# Mutations in an antibody Fv directed at a GNAT family N-acetyltransferase

Target, a GNAT family N-acetyltransferase from a Bacteroidota bacterium: MLSKFQNEEAIANQIMDNYLYFLLRSSSNLGYLSVKAEDQHLFISKVYVKADARGRGYGKTLIEKAISVAKEHNLHSLRLTVYKYNLDTIAAYEKMGFIKNREVVADIGNGYVMDDYEMIHLLD

Starting Fv, numbered sequentially along each chain: VH: EVQLVESGGGLVQPGGSLRLSCAASGFTVSRYAIHWVRQAPGKGLEWVGALYPGGATYYNSNLKSRFTISRDTSKNTVYLQMNSLRAEDTAVYYCARGLDTTSQSDLGYWGQGTLVTVSS VL: DIQMTQSPSSLSASVGDRVTITCRASESINIALSWYQQKPGKAPKLLIYNAKTLQSGVPSRFSGSGSGTDFTLTISSLQPEDFATYYCKQDYSTRSTFGQGTKVEIK

Backbone model:
């Protein structure tokens, strides 16, 4: 199940823009992964785990799926962006093999930009 | 097909002004970072500045008071306004685009360049 | 601003030679480094980004390495079309900096 603010219209636009979605399920839907293959990397748009399912390793499971998809497409890295002050999320990705690389200027609308870090997981 | 075409170069007097254009096709210019890079005759590449998605601009520290980057999304075009030109601004000026919307500064696409000559 | 120093500024080599060009940053830039090739009268061409990732269509004789402050571009067996000037560029922050370039000439 997807959040209302990453709703049906936003997902439809990403599907038309060649994003792939993968659902994490057990007896119920626990989360999802959204990715796009670009040049030599797989861009990870979203890694979502339901609040009551967090802390059980499902985020790592979704990243392992992203690695599998990248290898199937002969891509050489995973790439994502994260708000630079979201220290817990940054630390979690670092434990999964991502490195914090450089600043990225993200458009968040109304003339404002978000200060993100690009994080990269090299696949070799 | 992604293309970038610079125009507006030419001969200009010291102290003058000139506006360069970078016409983009095959992509929506507002979704990508567009960079300006110059190269004086016989010299190396020099980063001039960039216009990022959302309209933020950043400049080479030595140039920012004289140069301004803007865009017109209805024409899918980015501009470099150059003021108070000096002889050392003589160069070929390139516009370039990042590889994709997330690789903003890995300059995978370049125009052919336009020559600006600042001379009396 | 972050300074990028390339070495050497020029070199002469023969077809088949292994060529190594280095780039040093004045402060850590992690892996935010790209390499460009430029032939006379032409726009630069991206070869490598993220320090070691080959751009699509770039021959495998090109490789990049390094992180932090010290980076290397290697051409394992120089070909006639590889005689050009090579530039590194950092983009660790929103303001990029090129190295001064390394001209590779035929011996």
């Amino acid at each position: 199940m997807l959040s209302k603010f990453q709703n049906e219209e936003a997902i439809a636009n990403q599907i038309m823009d060649n994003y792939l979605y993968f659902l994490l399920r057990s007896s119920s839907n626990l989360g999802y992964l959204s990715v796009k293959a670009e040049d030599q990397h797989l861009f990870i748009s979203k890694v979502y785990v339901k609040a009551d399912a967090r802390g059980r390793g499902y985020g790592k499971t979704l990243i392992e799926k992203a690695i599998s998809v990248a290898k199937e497409h002969n891509l050489h890295s995973l790439r994502l962006t994260v708000y630079k002050y979201n220290l817990d999320t940054i630390a979690a990705y670092e434990k999964m093999g991502f490195i914090k690389n450089r600043e990225v200027v993200a458009d968040i609308g109304n003339g404002y930009v978000m200060d993100d870090y690009e994080m990269i997981h090299l696949l070799d | 097909e992604v293309q970038l075409v610079e125009s507006g170069g030419g001969l200009v007097q010291p102290g003058g002004s000139l506006r360069l254009s970078c016409a983009a096709s095959g992509f929506t210019v507002s979704r990508y970072a567009i960079h300006w890079v110059r190269q004086a005759p016989g010299k190396g590449l020099e980063w001039v500045g960039a216009l990022y998605p959302g309209g933020a601009t950043y400049y080479n520290s030595n140039l920012k008071s004289r140069f301004t980057i803007s865009r017109d999304t209805s024409k899918n075009t980015v501009y470099l306004q150059m003021n108070s030109l000096r002889a050392e601004d003589t160069a070929v000026y390139y516009c370039a685009r990042g590889l994709d919307t997330t690789s903003q500064s890995d300059l995978g696409y370049w125009g052919q360049g336009t020559l600006v000559t600042v001379s009396s | 601003d972050i300074q990028m120093t390339q070495s050497p500024s020029s070199l002469s080599a023969s077809v088949g030679d292994r060529v190594t060009i280095t780039c040093r940053a004045s402060e850590s830039i992690n892996i935010a480094l790209s390499w460009y090739q430029q032939k006379p009268g032409k726009a630069p061409k991206l070869l490598i980004y993220n320090a070691k990732t080959l751009q699509s269509g770039v021959p495998s004789r090109f490789s990049g390495s390094g992180s932090g402050t010290d980076f290397t571009l290697t051409i394992s067996s120089l070909q006639p079309e590889d005689f050009a000037t090579y530039y590194c560029k950092q983009d660790y922050s929103t303001r990029s900096t090129f190295g001064q370039g390394t001209k590779v000439e035929i011996k």

All structures and binding effects reported here were predicted, and none was measured.

## Round 1

The first variant combined heavy p.Asp100Phe with light p.Tyr49Arg/p.Ser56Met/p.Asp91Ser. Asp100 had lain against target Glu38, a like charge, and Tyr49 against target Gln40. Ser56 had grazed target Asp39 and Gln40, while Asp91 had formed a salt bridge with target Arg102.

Predicted binding fell far below the baseline, here the starting design. No reliable complex emerged, so the cause remained unresolved.

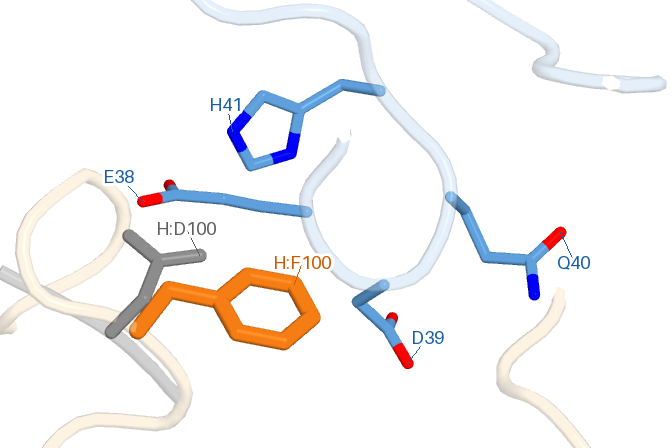
Heavy p.Asp100Phe is overlaid on the earlier pose near target Glu38 to His41, with the old side chain gray, the new one orange and target residues blue. Here and below, any dashes link polar atoms that lie close in one sampled model; a bond that most other predictions lack is treated as absent in the text.

## Round 2

Heavy p.Tyr58Arg/p.Gly98Ser/p.Asp106Glu accompanied light p.Asn30Gln. Tyr58 had rested on target Val105, Gly98 had lacked stable contacts, and Asp106 had bridged target Arg79 and Arg102. Asn30 had hydrogen-bonded to the backbone of target Lys100 and Asn101.

Given these mutations, the model expected improved binding, and the variant became the baseline. Arg58 and Glu106 preserved their predecessors' contacts, whereas Gln30 kept only packing on target Asn101. Heavy Thr101 gained a hydrogen bond to target Lys36, and heavy Gln104 settled against target Val104 and Val105. A better-seated CDR-H3 may explain the gain.

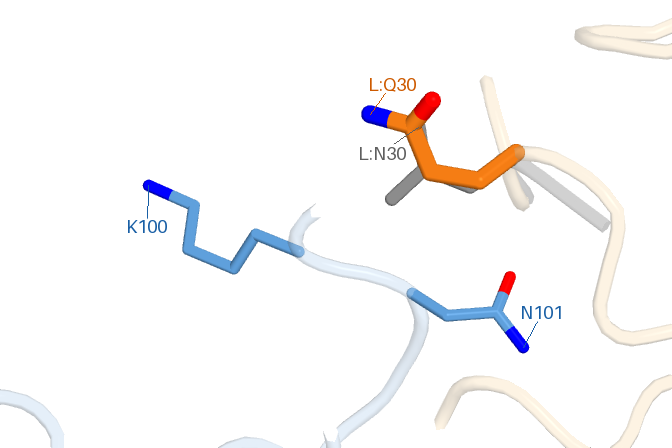
Light p.Asn30Gln is shown with target Lys100 and Asn101.

## Round 3

Heavy p.Tyr52Met/p.Ala56Ile/p.Thr101Glu was paired with light p.Leu54Thr. Tyr52 had packed against target Val105, and Ala56 had skimmed target Val105, Asp107 and Val113. Thr101 had hydrogen-bonded to target Lys36, and the Leu54 backbone to target Gln40.

The variant was predicted to bind worse and was dropped. Ile56 packed more closely, but Met52 and Thr54 lost contact. Glu101 bridged target Lys36 while approaching target Glu38, so repulsion may have offset that attraction.

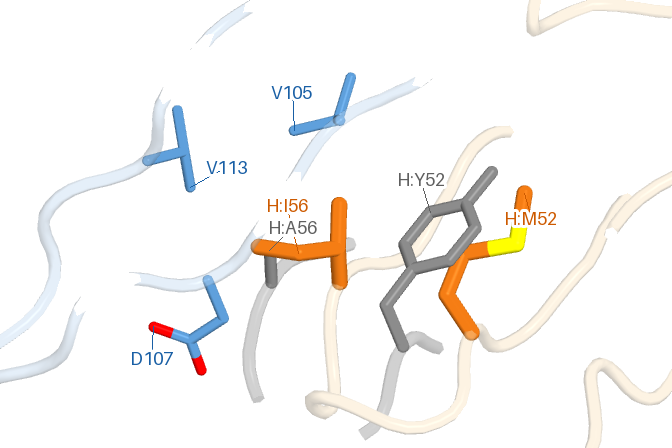
Heavy p.Tyr52Met/p.Ala56Ile is shown with target Val105, Asp107 and Val113.

## Round 4

Heavy p.Gly54Leu replaced a CDR-H2 glycine at the margin of target Asp107.

It was classed as strongly lowering predicted affinity and was discarded. Leu54 pressed against that aspartate, and heavy Arg31 lost its salt bridge to target Asp17. A hydrophobic side chain beside a carboxylate probably fitted poorly and shifted neighboring loops.

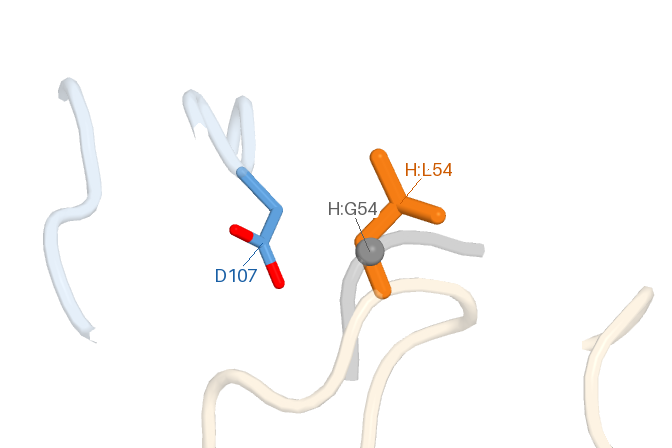
Heavy p.Gly54Leu is shown with target Asp107.

## Round 5

Heavy p.Gly54Asn accompanied light p.Tyr49Ser/p.Gln55Leu/p.Tyr92Thr. Gly54 had bordered target Asp107, Tyr49 target Gln40 and Arg79, and Gln55 target Gln40. Tyr92 had covered target Asn101 and Arg102 and made a backbone hydrogen bond with target Glu103.

The computed effect on binding was about neutral, and the baseline stood. Ser49 lost contact and Thr92 retained little. Asn54 packed against target Asp107, suggesting that a polar group suited this site better than leucine, although the other mutations could have masked a cost.

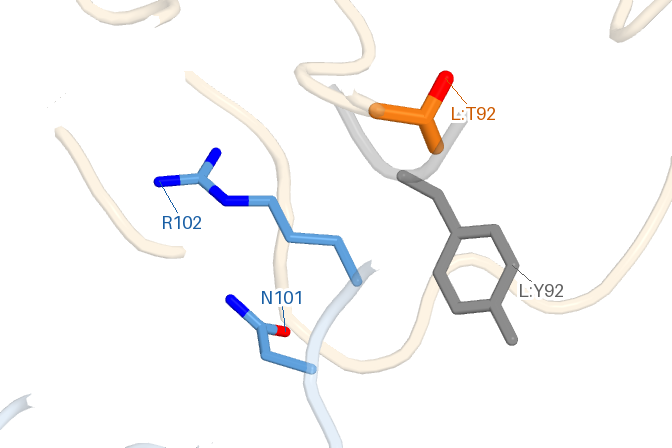
Light p.Tyr92Thr is shown with target Asn101 and Arg102.

## Round 6

Heavy p.Ser105Ile altered a CDR-H3 residue that had scarcely reached target Arg102.

Predicted binding rose, and the mutation was carried forward. Ile105 packed against the arginine, plausibly using its aliphatic stem as a hydrophobic surface. This apparently outweighed the loss of packing by heavy Gln104 and light Ala32.

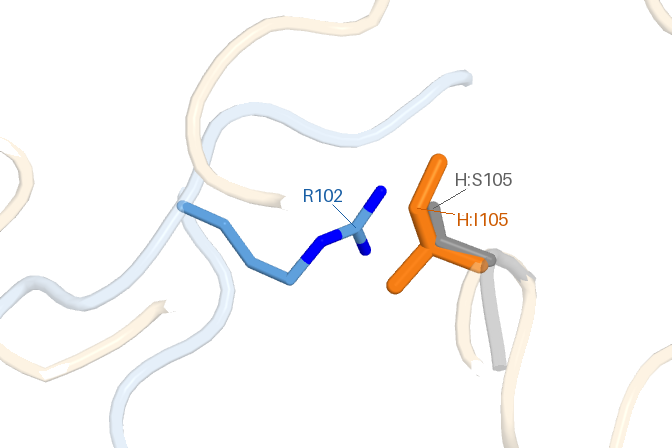
Heavy p.Ser105Ile is shown with target Arg102.

## Round 7

This round introduced light p.Ile29Thr/p.Tyr49Asp/p.Thr53Gln/p.Asp91Glu. Ile29 had brushed target Asn101, and Thr53 target Gln40, His76 and Leu122. Tyr49 had hydrogen-bonded to target Gln40, and the Asp91 backbone to target Arg102.

The model expected stronger binding, and all four mutations entered the baseline. Asp49 formed a salt bridge with target Arg79, Glu91 added one with target Arg102, and Gln53 reached the backbone of target His76. Charge complementarity probably contributed, though no mutation was tested alone.

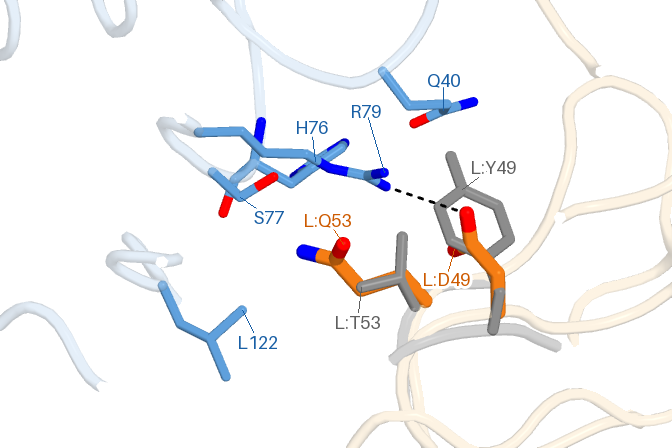
Light p.Tyr49Asp/p.Thr53Gln is shown with target Gln40, His76, Arg79 and neighboring residues.

## Round 8

Heavy p.Pro53Gln was combined with light p.Asn50Ser/p.Gln55His/p.Ser93Tyr. Asn50 had hydrogen-bonded to target Asn101 and Arg102 and packed against target Ile120. Pro53, Gln55 and Ser93 had lightly touched target Asp107, Gln40 and Glu103, respectively.

The variant was predicted to bind much worse and was rejected. Ser50 switched to target Arg79, and Tyr93 packed against target Glu103. Heavy-chain contacts with target Val105 and Asp107 were lost, suggesting a loosened hold on that strand.

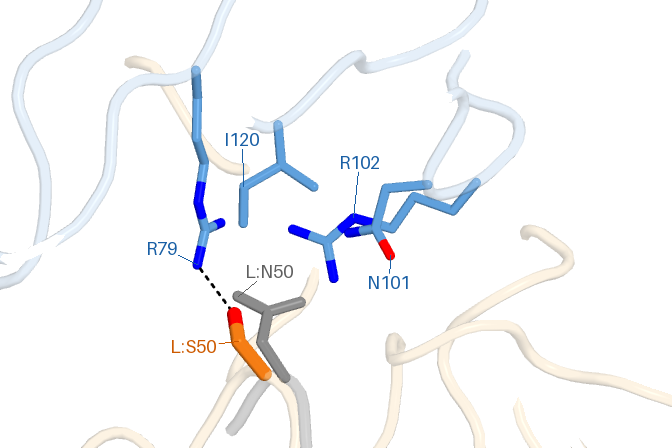
Light p.Asn50Ser is shown with target Arg79, Asn101, Arg102 and Ile120.

## Round 9

Light p.Ser93Tyr was tested alone, at the CDR-L3 serine bordering target Glu103.

It was classed as sharply lowering predicted affinity and was not retained. Tyr93 packed against the glutamate, while light Tyr92 lost its packing there and light Gln30 and Ser56 also lost contacts. The ring probably crowded its neighbors, and could account for much of the loss in round 8.

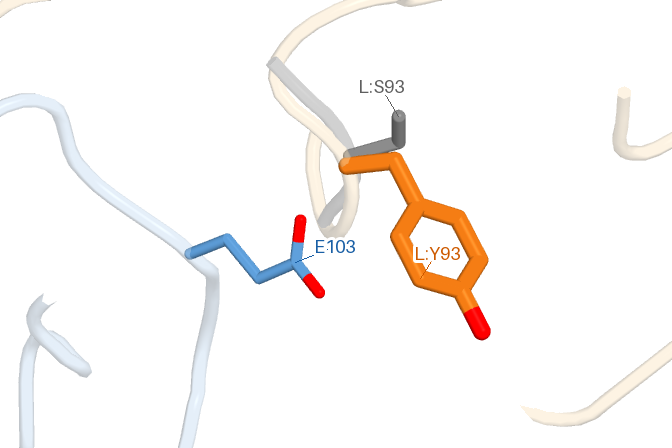
Light p.Ser93Tyr is shown with target Glu103.

## Round 10

Heavy p.Ala56Leu/p.Thr101Tyr accompanied light p.Asn50Asp/p.Lys52Asn. Ala56 had skimmed target Val105, Asp107 and Val113. Thr101 had hydrogen-bonded to target Lys36, Asn50 to target Asn101 and Arg102, and Lys52 to the backbone of target Asp124.

The computed effect was strongly negative, and the baseline stood. The model found no dependable binding geometry. Changing three hydrogen-bonding residues together may have been too disruptive.

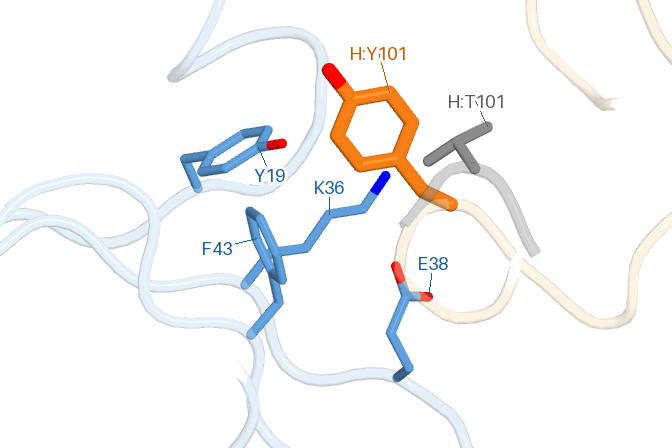
Heavy p.Thr101Tyr is overlaid on the earlier pose near target Tyr19, Lys36, Glu38 and Phe43.

## Round 11

Heavy p.Thr102Ile was paired with light p.Ile31Val/p.Asn50Asp/p.Leu54Phe. Thr102 had hydrogen-bonded to target Glu38 and His41 and packed against target Phe43. Ile31 had lain on target Ile99, Ile120 and Leu122, Asn50 had bonded to target Asn101 and Arg102, and Leu54 had grazed target Gln40.

Predicted binding dropped steeply, and the variant was discarded. The Fv docked differently, with Ile102 against target Lys100, Arg102 and Tyr117. Asp50 bridged target Arg102, while Val31 and Phe54 lost contact. Removing a hydroxyl and trimming a hydrophobic anchor may have destabilized the original arrangement.

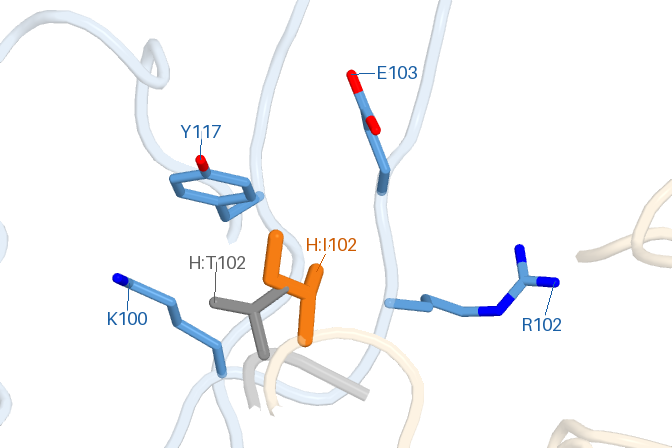
Heavy p.Thr102Ile is shown near target Lys100, Arg102, Glu103 and Tyr117, with the old binder overlaid on the new pose.

## Round 12

Heavy p.Ile105Tyr accompanied light p.Ile31Asn/p.Gln53Thr/p.Thr94Arg. Ile105 had packed against target Arg102, Ile31 against target Ile99, Ile120 and Leu122, and Thr94 against target Glu103 to Val105. Gln53 had bonded to the backbone of target His76.

The model expected greatly diminished binding, so the baseline was kept. No trustworthy complex was obtained. Bulk at two packed sites and a polar group on the hydrophobic patch were possible causes.

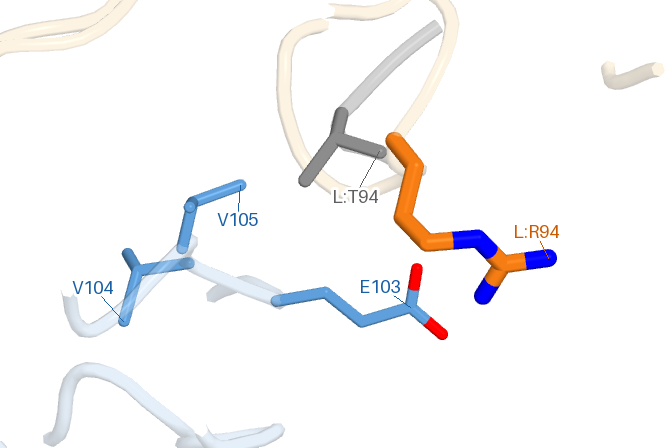
Light p.Thr94Arg is overlaid on the earlier pose near target Glu103, Val104 and Val105.

## Round 13

Heavy p.Pro53Lys replaced a proline at the fringe of target Asp107.

The variant was predicted to bind about as well as the baseline and was not adopted. Lys53 formed no salt bridge, probably because it remained too peripheral.

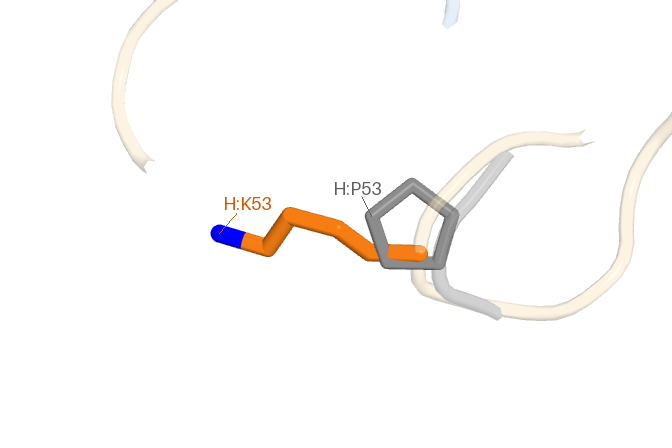
Heavy p.Pro53Lys is shown, with no target residue close enough to be drawn.

## Round 14

Light p.Ser56Gly removed a side chain from a residue hydrogen-bonded to target Asp39 and Gln40.

It was classed as preserving predicted affinity, and the baseline stood. Gly56 only brushed target Gln40, suggesting that the lost bonds had been worth little, as is common where water competes for them.

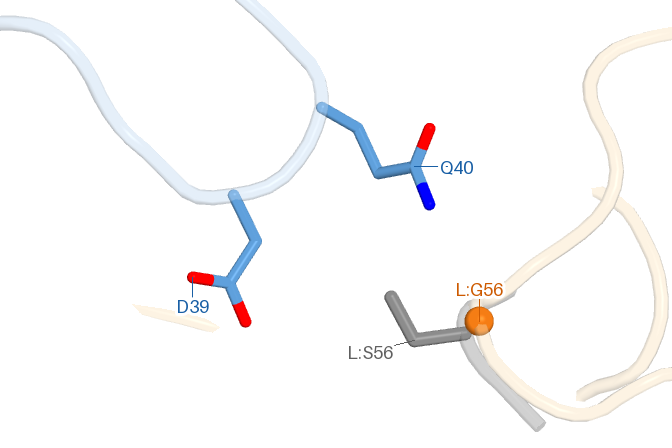
Light p.Ser56Gly is shown with target Asp39 and Gln40.

## Round 15

Heavy p.Arg31Lys/p.Ile105Ser was combined with light p.Thr29Ile/p.Gln53Ile. Arg31 had bridged target Asp17 while lying near target Lys36, and Ile105 had packed against target Arg102. Thr29 had grazed target Asn101, and Gln53 had bonded to the backbone of target His76.

The computed effect was roughly neutral, and nothing was carried forward. Lys31 kept the salt bridge, while Ser105 gave up the packing gained in round 6. Compensation may have come from Ile53 packing against target Gln40 and His76, or from a restored hydrogen bond between heavy Ser103 and target Arg79.

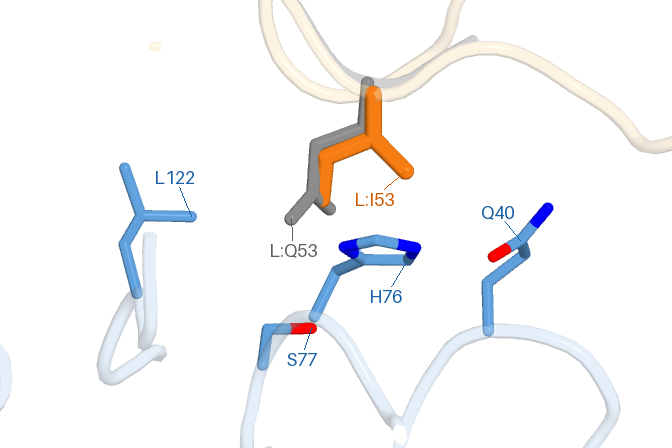
Light p.Gln53Ile is shown with target Gln40, His76, Ser77 and Leu122.

## Round 16

Heavy p.Arg31Lys/p.Arg58Phe/p.Thr101Ala accompanied light p.Ser93Gly. Arg31 had bridged target Asp17, Arg58 had rested on target Val105, Thr101 had bonded to target Lys36, and Ser93 had bordered target Glu103.

Predicted binding fell far below the baseline, which was retained. Lys31 lost the salt bridge this time, and Ala101 lost the hydrogen bond. Phe58 still contacted target Val105, but heavy Tyr52 and Gln104 no longer did, suggesting a broadly weakened heavy-chain interface.

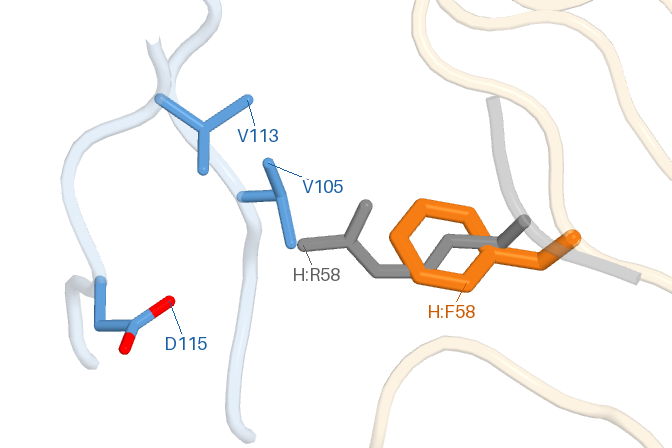
Heavy p.Arg58Phe is shown with target Val105, Val113 and Asp115.

## Round 17

Heavy p.Asp100Glu/p.Ser103Asn was paired with light p.Gln53Glu/p.Tyr92His. Asp100 had abutted target Glu38, and Ser103 had brushed target His41 and Arg79. Gln53 had bonded to the backbone of target His76, and Tyr92 had covered target Asn101 to Glu103.

The model expected much weaker binding, and the variant was dropped. Glu100 approached target Asp39, Glu53 bonded to target His41 and Ser77, and His92 lost contact. Heavy Thr102 lost its bond to target His41. Because round 5 had tolerated losing the Tyr92 contacts, disturbance of CDR-H3 was a plausible contributor.

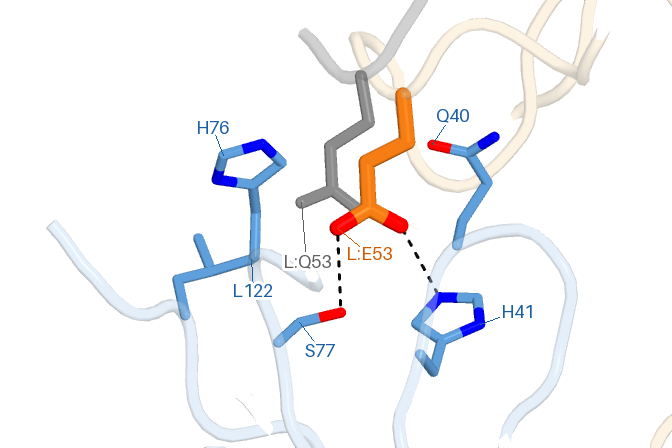
Light p.Gln53Glu is shown with target Gln40, His41, His76, Ser77 and Leu122.

## Final design and interface preferences

The best design was that of round 7, which also carried the mutations of rounds 2 and 6: VH: EVQLVESGGGLVQPGGSLRLSCAASGFTVSRYAIHWVRQAPGKGLEWVGALYPGGATRYNSNLKSRFTISRDTSKNTVYLQMNSLRAEDTAVYYCARSLDTTSQIELGYWGQGTLVTVSS VL: DIQMTQSPSSLSASVGDRVTITCRASESTQIALSWYQQKPGKAPKLLIDNAKQLQSGVPSRFSGSGSGTDFTLTISSLQPEDFATYYCKQEYSTRSTFGQGTKVEIK

Its interface was modelled confidently, and its predicted binding far exceeded that of the starting Fv.

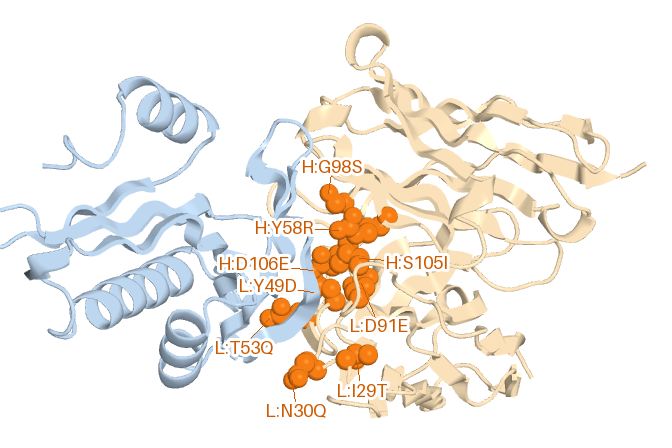
The final complex is shown with the target pale blue, the binder pale orange and the mutated side chains as orange spheres.

The predictions favored acidic residues at heavy 106 and light 49 and 91, facing target Arg79 and Arg102. They also favored isoleucine at heavy 105, the only gain isolated to one mutation. Light Ile31 supplied hydrophobic packing on target Ile99, Ile120 and Leu122, and heavy Tyr52, Arg58 and Gln104 packed around target Val105. Polar contacts came from heavy Thr101 and Thr102 near target Lys36, Glu38 and His41, and from light Asn50 at target Asn101 and Arg102. Every variant altering those three residues or light Ile31 was predicted to bind worse, though each carried other mutations too.

Lysine at heavy 53 and glycine at light 56 were tolerated. The predictions most clearly disfavored bulky side chains beside two target carboxylates: leucine at heavy 54 against Asp107, and tyrosine at light 93 against Glu103.